# Substitutions in a minibinder against an anti-anti-sigma factor

The target is an anti-anti-sigma factor from Nonomuraea pusilla. Its site combines hydrophobic residues, acidic loop residues and several helical arginines.

Target sequence: MTAAGAGRRGAPAGTAPSCHLLHADDLVRVTCTRGSGPSVVRLAGEVDASNAAEVGRALARARQIDELIVLDAAGLAFVDVAGVRTLARFCREGWTRLDNVPPRMMRLLRVLNWPLV

Starting binder, 78 residues: RRRIRRYLNNLAQILKEVLAQGRDDTEEIAEEIKNQLKRLDKSDPDIMSLYEKVSYALERGSSLSTVLSVVIAFLRRQ

Co-folded model of the target and the binder:
Amino acid sequence: MTAAGAGRRGAPAGTAPSCHLLHADDLVRVTCTRGSGPSVVRLAGEVDASNAAEVGRALARARQIDELIVLDAAGLAFVDVAGVRTLARFCREGWTRLDNVPPRMMRLLRVLNWPLV
Amino acid sequence: RRRIRRYLNNLAQILKEVLAQGRDDTEEIAEEIKNQLKRLDKSDPDIMSLYEKVSYALERGSSLSTVLSVVIAFLRRQ
């Protein structure tokens, strides 16, 4: 038996990792998965000026529960300046790790001179 | 098309922010502008014309405010 089997079994059935929908609209879903490590907030879809404020509030709700957040942008298909501003502000306001940032978003952050911190 | 307008609005916002910062590091910004426009060149003659106008302005070293004006004029004609 390798060490891989026991330690990586998902949460027990009665305490399975919680997956909560923080926000959903026609463009984006924001979910939060809580478990033994830091909470993981996932963005799936598109963030622009029409929903950036709601996304920001959803992120703030996740931080009220867990100070350490991993923000996973792998599912982020589109983001404009309003979206990038909202995400960058969230990352600056607390202990946040931003994962799977699309290369295009990284270029936008550089062009806009908005470093991730 | 809505997707095209959305991308062009995003480009205009990038240009507005860079201009508000007083930036004149045009080579890196010009490369990003061209990358943004390449995502729109889907055989639409109006988009190709926009791409050509912006590329020409960038090659001549035109200011970013000139590029922004070209993008805004295109958006108004939609």

All structures and binding effects here are computed, not measured. Each variant alters the binder and is compared with the running best, initially the starting design. Substitutions carry forward only where stated.

## Arg6 to Lys, Asn10 to Glu, Ile29 to Lys, Arg39 to Lys

Q: Do these substitutions compromise recognition of the target?

A: Yes, predicted recognition suffers, and the variant cannot be placed reliably. In the starting binder's first helix, Arg6 forms salt bridges with target Glu46 and Asp48, while Asn10 rests against target Asp80. Glu10 may be repelled there, though no substitution is isolated.

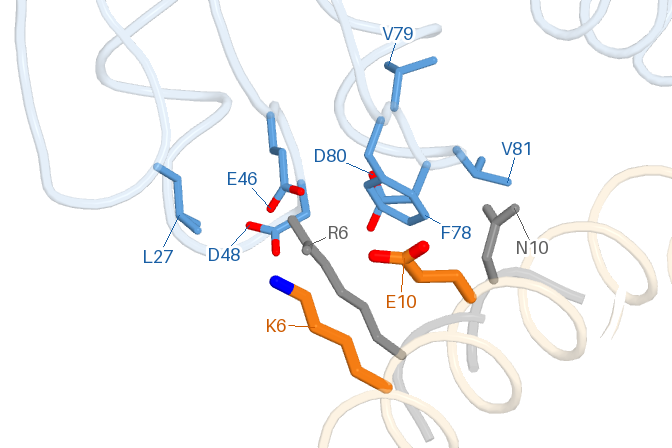
Arg6 to Lys and Asn10 to Glu, overlaid on the earlier pose near target Glu46, Asp48 and Asp80, with old side chains gray, new ones orange and target residues blue. In every panel, a dashed line is a polar contact in that particular model; the text counts only contacts that most of the models share.

## Gln13 to Phe, Glu32 to Lys, Asn35 to Leu

Q: Suppose I introduce these three. What happens to binding?

A: Predicted binding decreases, leaving no dependable pose. Beforehand, Gln13 contacts target Val81, and in the second helix Glu32 contacts target Val111 while Asn35 grazes target Arg107. Lys32 may be unwelcome near that arginine.

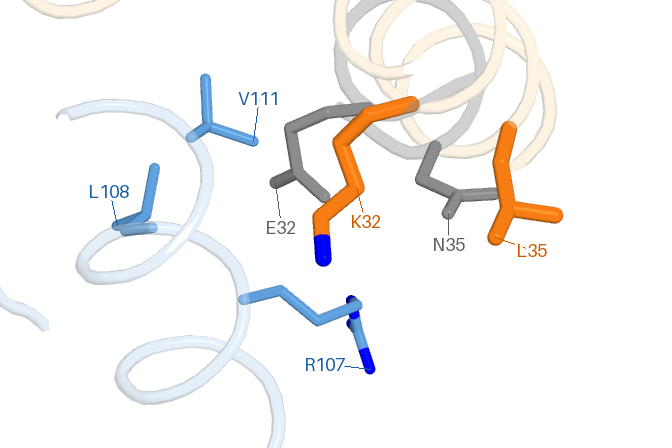
Glu32 to Lys and Asn35 to Leu, overlaid on the earlier pose near target Arg107 and Val111.

## Tyr7 to Ile, Arg39 to Met

Q: If you tried this pair, what would you anticipate?

A: A predicted improvement, making this the running best. Met39 keeps Arg39's packing against target Arg104 without the like charge, plausibly relieving repulsion. Ile7 gives up Tyr7's contact with target Phe78, and binder Glu17 gains a hydrogen bond to target Trp114.

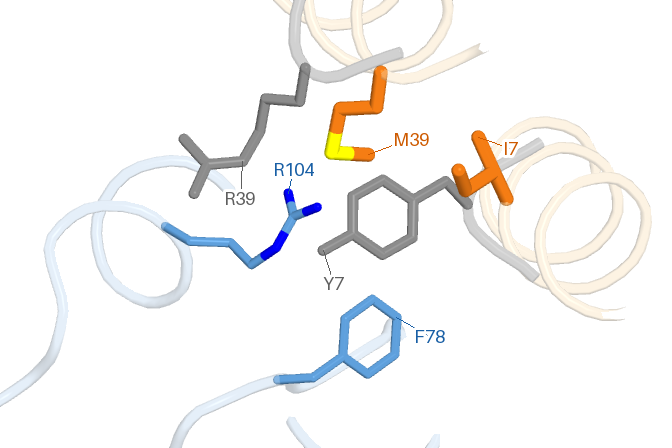
Arg39 to Met and Tyr7 to Ile, with target Arg104 and Phe78.

## Arg6 to Gln, Glu32 to Asn

Q: Does this pair compromise recognition?

A: Yes, severely in the prediction, with no trustworthy placement. Neutral side chains cannot keep Arg6's salt bridges to target Glu46 and Asp48, or the one Glu32 now makes with target Arg107. Either loss could matter.

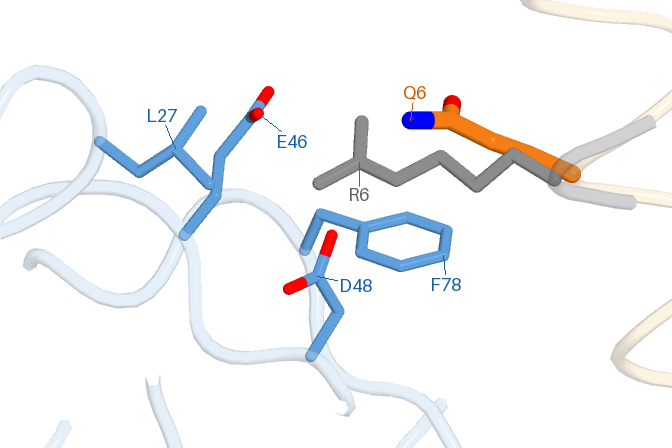
Arg6 to Gln, overlaid on the earlier pose near target Glu46, Asp48 and Phe78.

## Ile14 to Val, Glu17 to Arg, Gln21 to Thr, Arg23 to Met

Q: Suppose I make all four substitutions. How does binding respond?

A: Predicted binding falls sharply, and the pose is uncertain. In the running best, Ile14 meets target Leu108, Glu17 pairs with target Arg85, and Gln21 and loop residue Arg23 hydrogen-bond to the target backbone at Leu112 and Val111, respectively. All these contacts are at risk together.

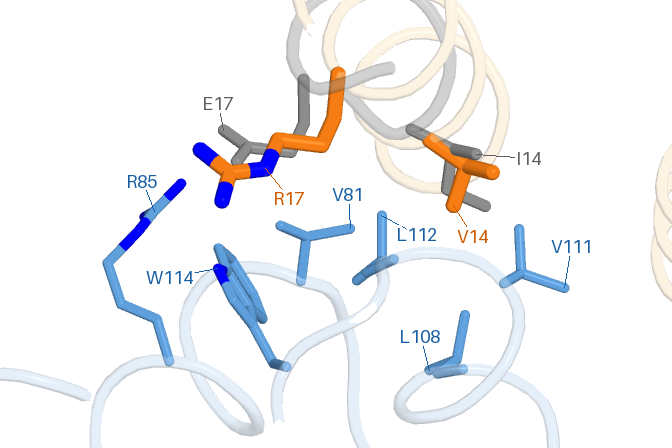
Glu17 to Arg and Ile14 to Val, with target Arg85, Leu108 and Trp114.

## Glu17 to Tyr, Met39 to Asp

Q: What would you expect from this pair?

A: A predicted decline, without a reliable pose. Asp39 might complement target Arg104, but offers less packing surface than methionine. Tyr17 lacks the charge for Glu17's salt bridge to target Arg85.

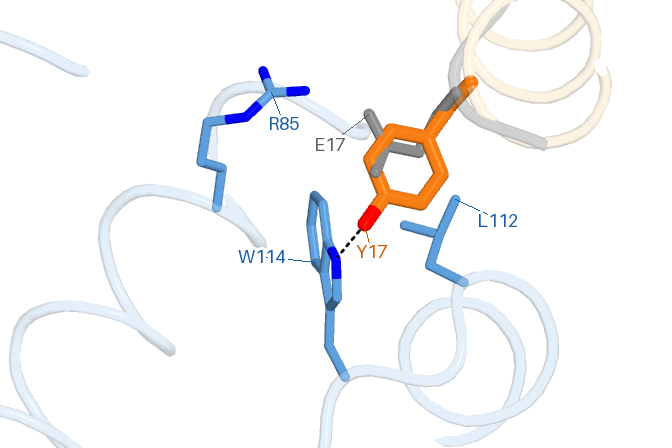
Glu17 to Tyr, with target Arg85, Leu112 and Trp114.

## Gln13 to Val, Glu32 to Leu

Q: Do these substitutions impair recognition?

A: Yes, computed recognition is far poorer, and placement is unresolved. The original residues lie against target Val81 and Val111, so hydrophobic replacements look reasonable. However, Leu32 cannot pair with target Arg107, a possible cost shared by Lys32 and Asn32.

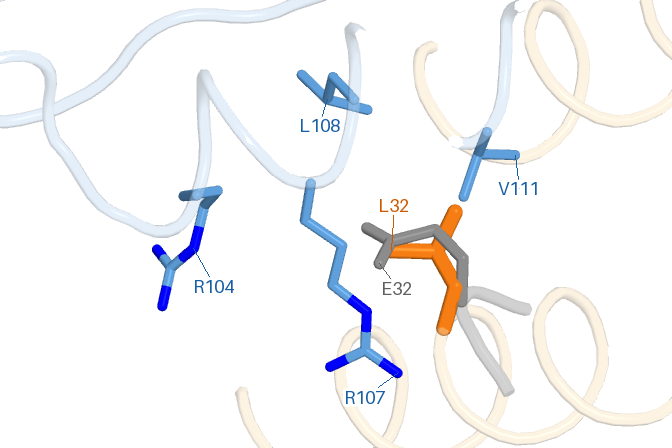
Glu32 to Leu, with target Arg107 and Val111.

## Arg6 to Gln, Gln13 to Ser, Ile72 to Glu

Q: Say I introduce this trio. What happens to binding?

A: Predicted binding increases, and this becomes the running best. Gln6 replaces salt bridges with hydrogen bonds to target Glu46 and Asp48, while binder Arg3 gains a salt bridge to that glutamate. Ser13 still meets target Val81, and position 72, in the fourth helix, has no lasting target contact. Gln6 is thus tolerated here, suggesting Asn32 contributed to the earlier decline.

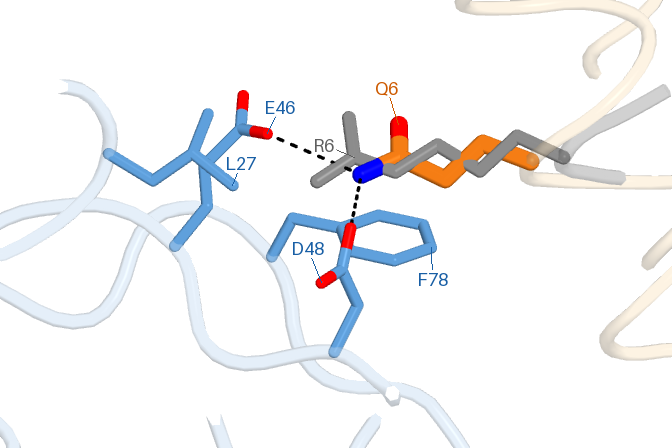
Arg6 to Gln, with target Glu46, Asp48 and Phe78.

## Arg3 to Lys, Asn35 to Glu

Q: If you tried these two, what would you anticipate?

A: A decline in predicted binding. Lys3 preserves the salt bridge to target Glu46, and Glu35, like Asn35, only brushes target Arg107. The contacts do not explain the result.

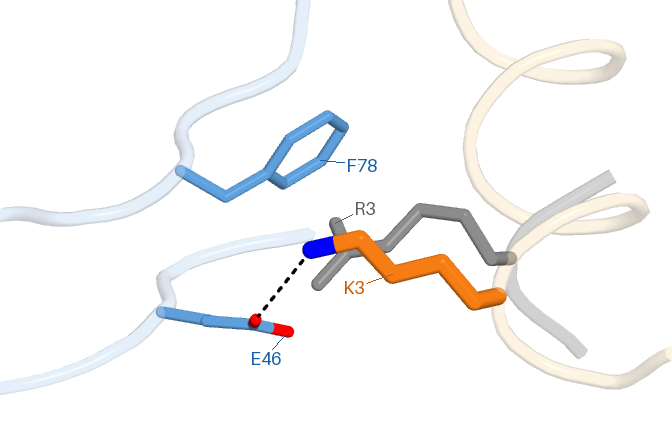
Arg3 to Lys, with target Glu46 and Phe78.

## Arg23 to Tyr, Glu28 to Lys

Q: Is recognition compromised by this pair?

A: Yes, predicted recognition drops steeply, and no pose is convincing. Tyr23 may be unable to reproduce Arg23's hydrogen bond to the backbone of target Val111. Lys28 puts a positive charge where Glu28 pairs with target Arg110.

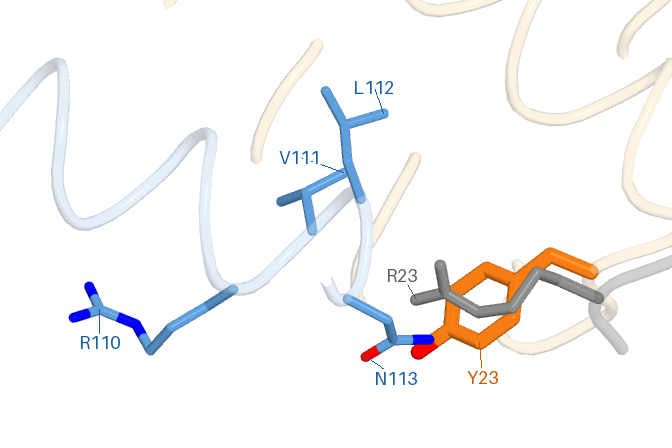
Arg23 to Tyr, with target Arg110, Val111 and Leu112.

## Glu17 to Arg, Ile29 to Thr, Gln36 to Leu

Q: Suppose I make these substitutions. Where does binding go?

A: Far down in the prediction, with the placement in doubt. Ile29 and Gln36 only skim target Val111 and Leu108, so suspicion falls on reversing Glu17's charge beside target Arg85.

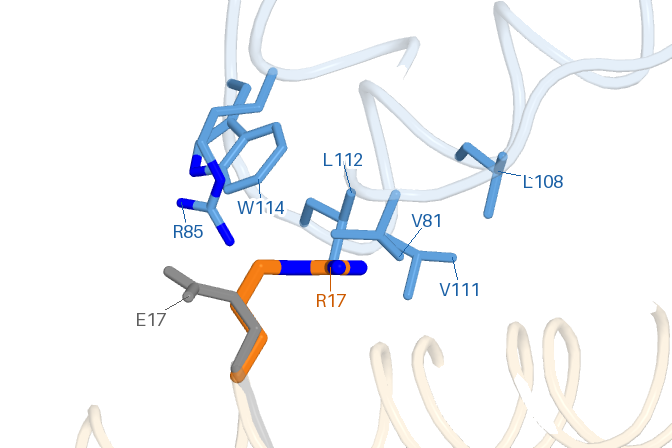
Glu17 to Arg, overlaid on the earlier pose near target Arg85, Leu112 and Trp114.

## Arg3 to Glu, Arg5 to Leu

Q: What outcome would you anticipate here?

A: Essentially no predicted change, so the running best stands. Glu3 loses Arg3's salt bridge to target Glu46, and position 5 makes no stable target contact either way. That bridge appears dispensable in this setting.

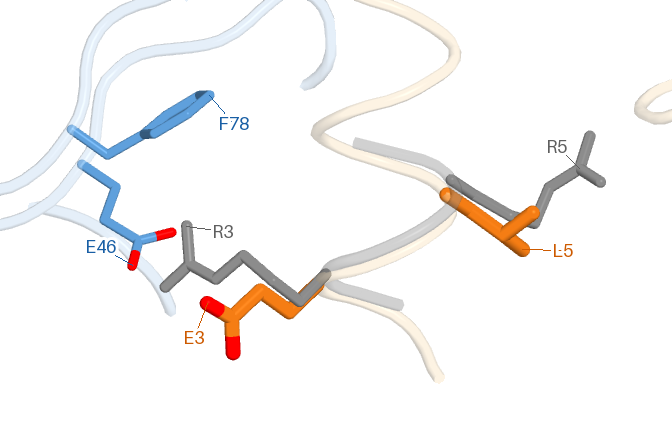
Arg3 to Glu and Arg5 to Leu, with target Glu46 and Phe78.

## Asn10 to Leu, Met39 to Trp

Q: Does this pair compromise recognition?

A: Yes, modelled recognition is much worse. Leu10 touches target Phe78, Asp80 and Leu108 but loses Asn10's hydrogen bond to the backbone of target Val81. Trp39 still rests on target Arg104. Added packing may not repay the lost bond, though tryptophan's bulk could also hurt.

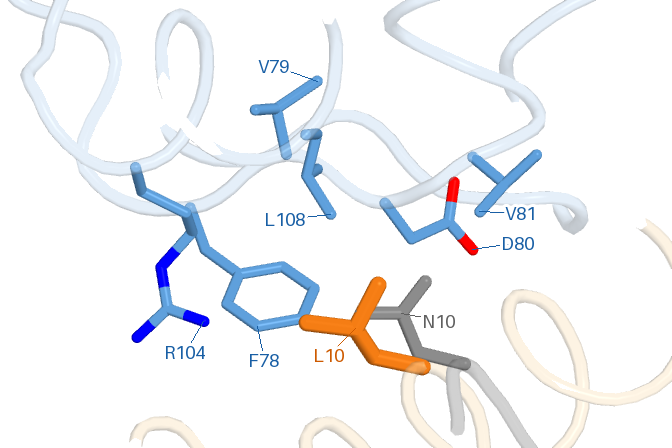
Asn10 to Leu, with target Phe78, Asp80, Val81 and Leu108.

## Arg2 to Leu, Ile14 to Val, Glu28 to Gln

Q: Say I introduce all three. What happens to binding?

A: Predicted binding decreases greatly. The shorter Val14 merely grazes the hydrophobic patch where Ile14 sits against target Leu108. Gln28 trades the salt bridge with target Arg110 for a hydrogen bond to its backbone, and Leu2 loses a faint contact with target Leu27. Looser packing and lost charge pairing may both contribute.

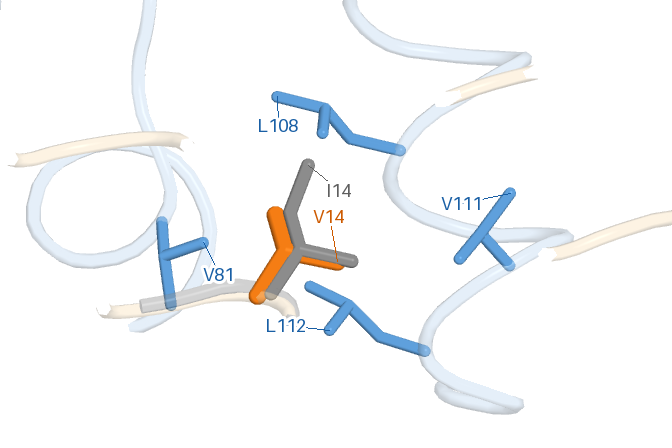
Ile14 to Val, with target Val81, Leu108, Val111 and Leu112.

## Glu17 to Arg, Val18 to Ile, Glu28 to Tyr

Q: If you tried this combination, what would you expect?

A: A large predicted decline, with no credible pose. Val18 has only marginal contact with target Val111. The likelier cause is removing both glutamates, the partners of target Arg85 and Arg110.

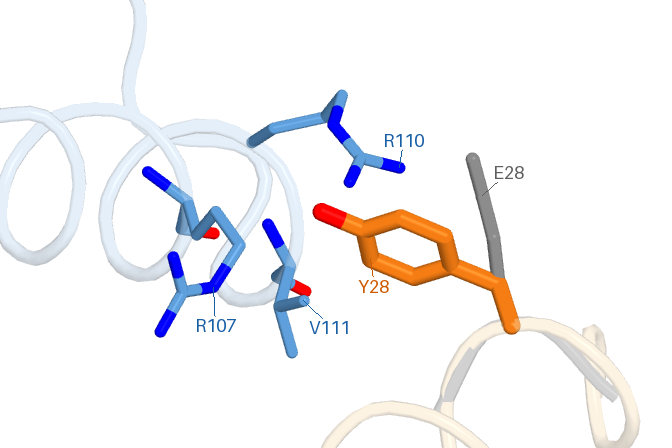
Glu28 to Tyr, overlaid on the earlier pose near target Arg107, Arg110 and Val111.

## Arg3 to Lys, Arg5 to Leu, Asn35 to Glu, Ser65 to Glu

Q: Do these four compromise recognition?

A: No, predicted recognition improves, and this becomes the running best. Lys3 retains the salt bridge to target Glu46, while Leu5, Glu35 and fourth-helix Glu65 make no persistent target contact. Lys3 with Glu35 fared worse earlier, so adding Leu5 and Glu65 makes the difference, for reasons the contacts do not reveal.

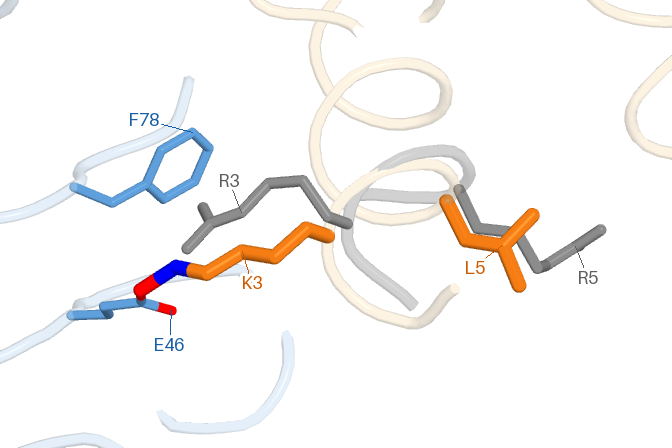
Arg3 to Lys and Arg5 to Leu, with target Glu46 and Phe78.

## Ile7 to Leu, Asn10 to Ala, Val18 to Thr

Q: Suppose I introduce this set. What happens to binding?

A: Predicted binding falls markedly, and the pose becomes unreliable. Ile7 and Val18 contribute little direct contact. Ala10, like Leu10, lacks a side chain able to hydrogen-bond to the backbone of target Val81, a plausible cause.

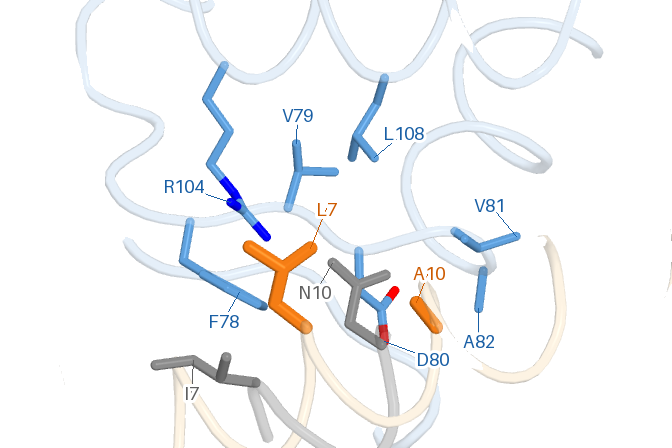
Asn10 to Ala and Ile7 to Leu, overlaid on the earlier pose near target Phe78, Asp80 and Val81.

## The final design and what the target wants

The overall best carries Lys3, Leu5, Gln6, Ile7, Ser13, Glu35, Met39, Glu65 and Glu72. It is predicted to bind far better than the start, with a confidently modelled interface.

Final binder: RRKILQILNNLASILKEVLAQGRDDTEEIAEEIKEQLKMLDKSDPDIMSLYEKVSYALERGSSLETVLSVVEAFLRRQ

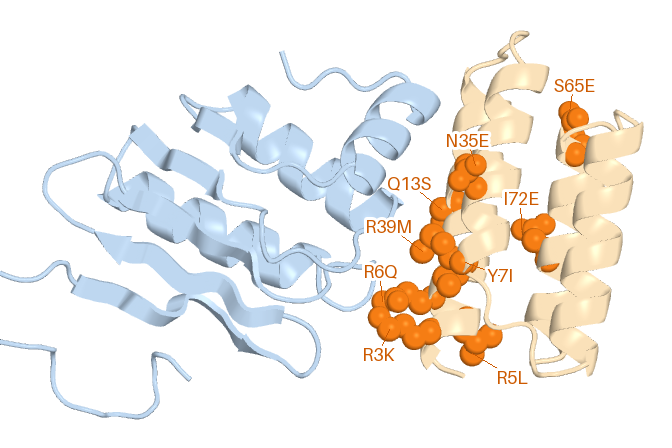
The final complex, with the target pale blue, the binder pale orange and side chains that differ from the start as orange spheres.

Because substitutions came in groups, individual preferences remain inferences. Along the binder's first helix, the predictions favor a hydrogen-bond donor at position 6 for target Glu46 and Asp48, Asn10 for the backbone of target Val81, Ile14 against target Leu108, and Glu17 beside target Arg85. Gln21 and Arg23 supply hydrogen bonds to the target backbone. In the second helix, the predictions favor Glu32 opposite target Arg107 and an uncharged, flexible Met39 against target Arg104.

They argue against placing positive charges opposite the target's arginines, shortening Ile14, or trading these polar contacts for hydrophobic bulk. Glu28 also seems worth keeping: every variant replacing it fares far worse, although its salt bridge to target Arg110 is not among the final contacts.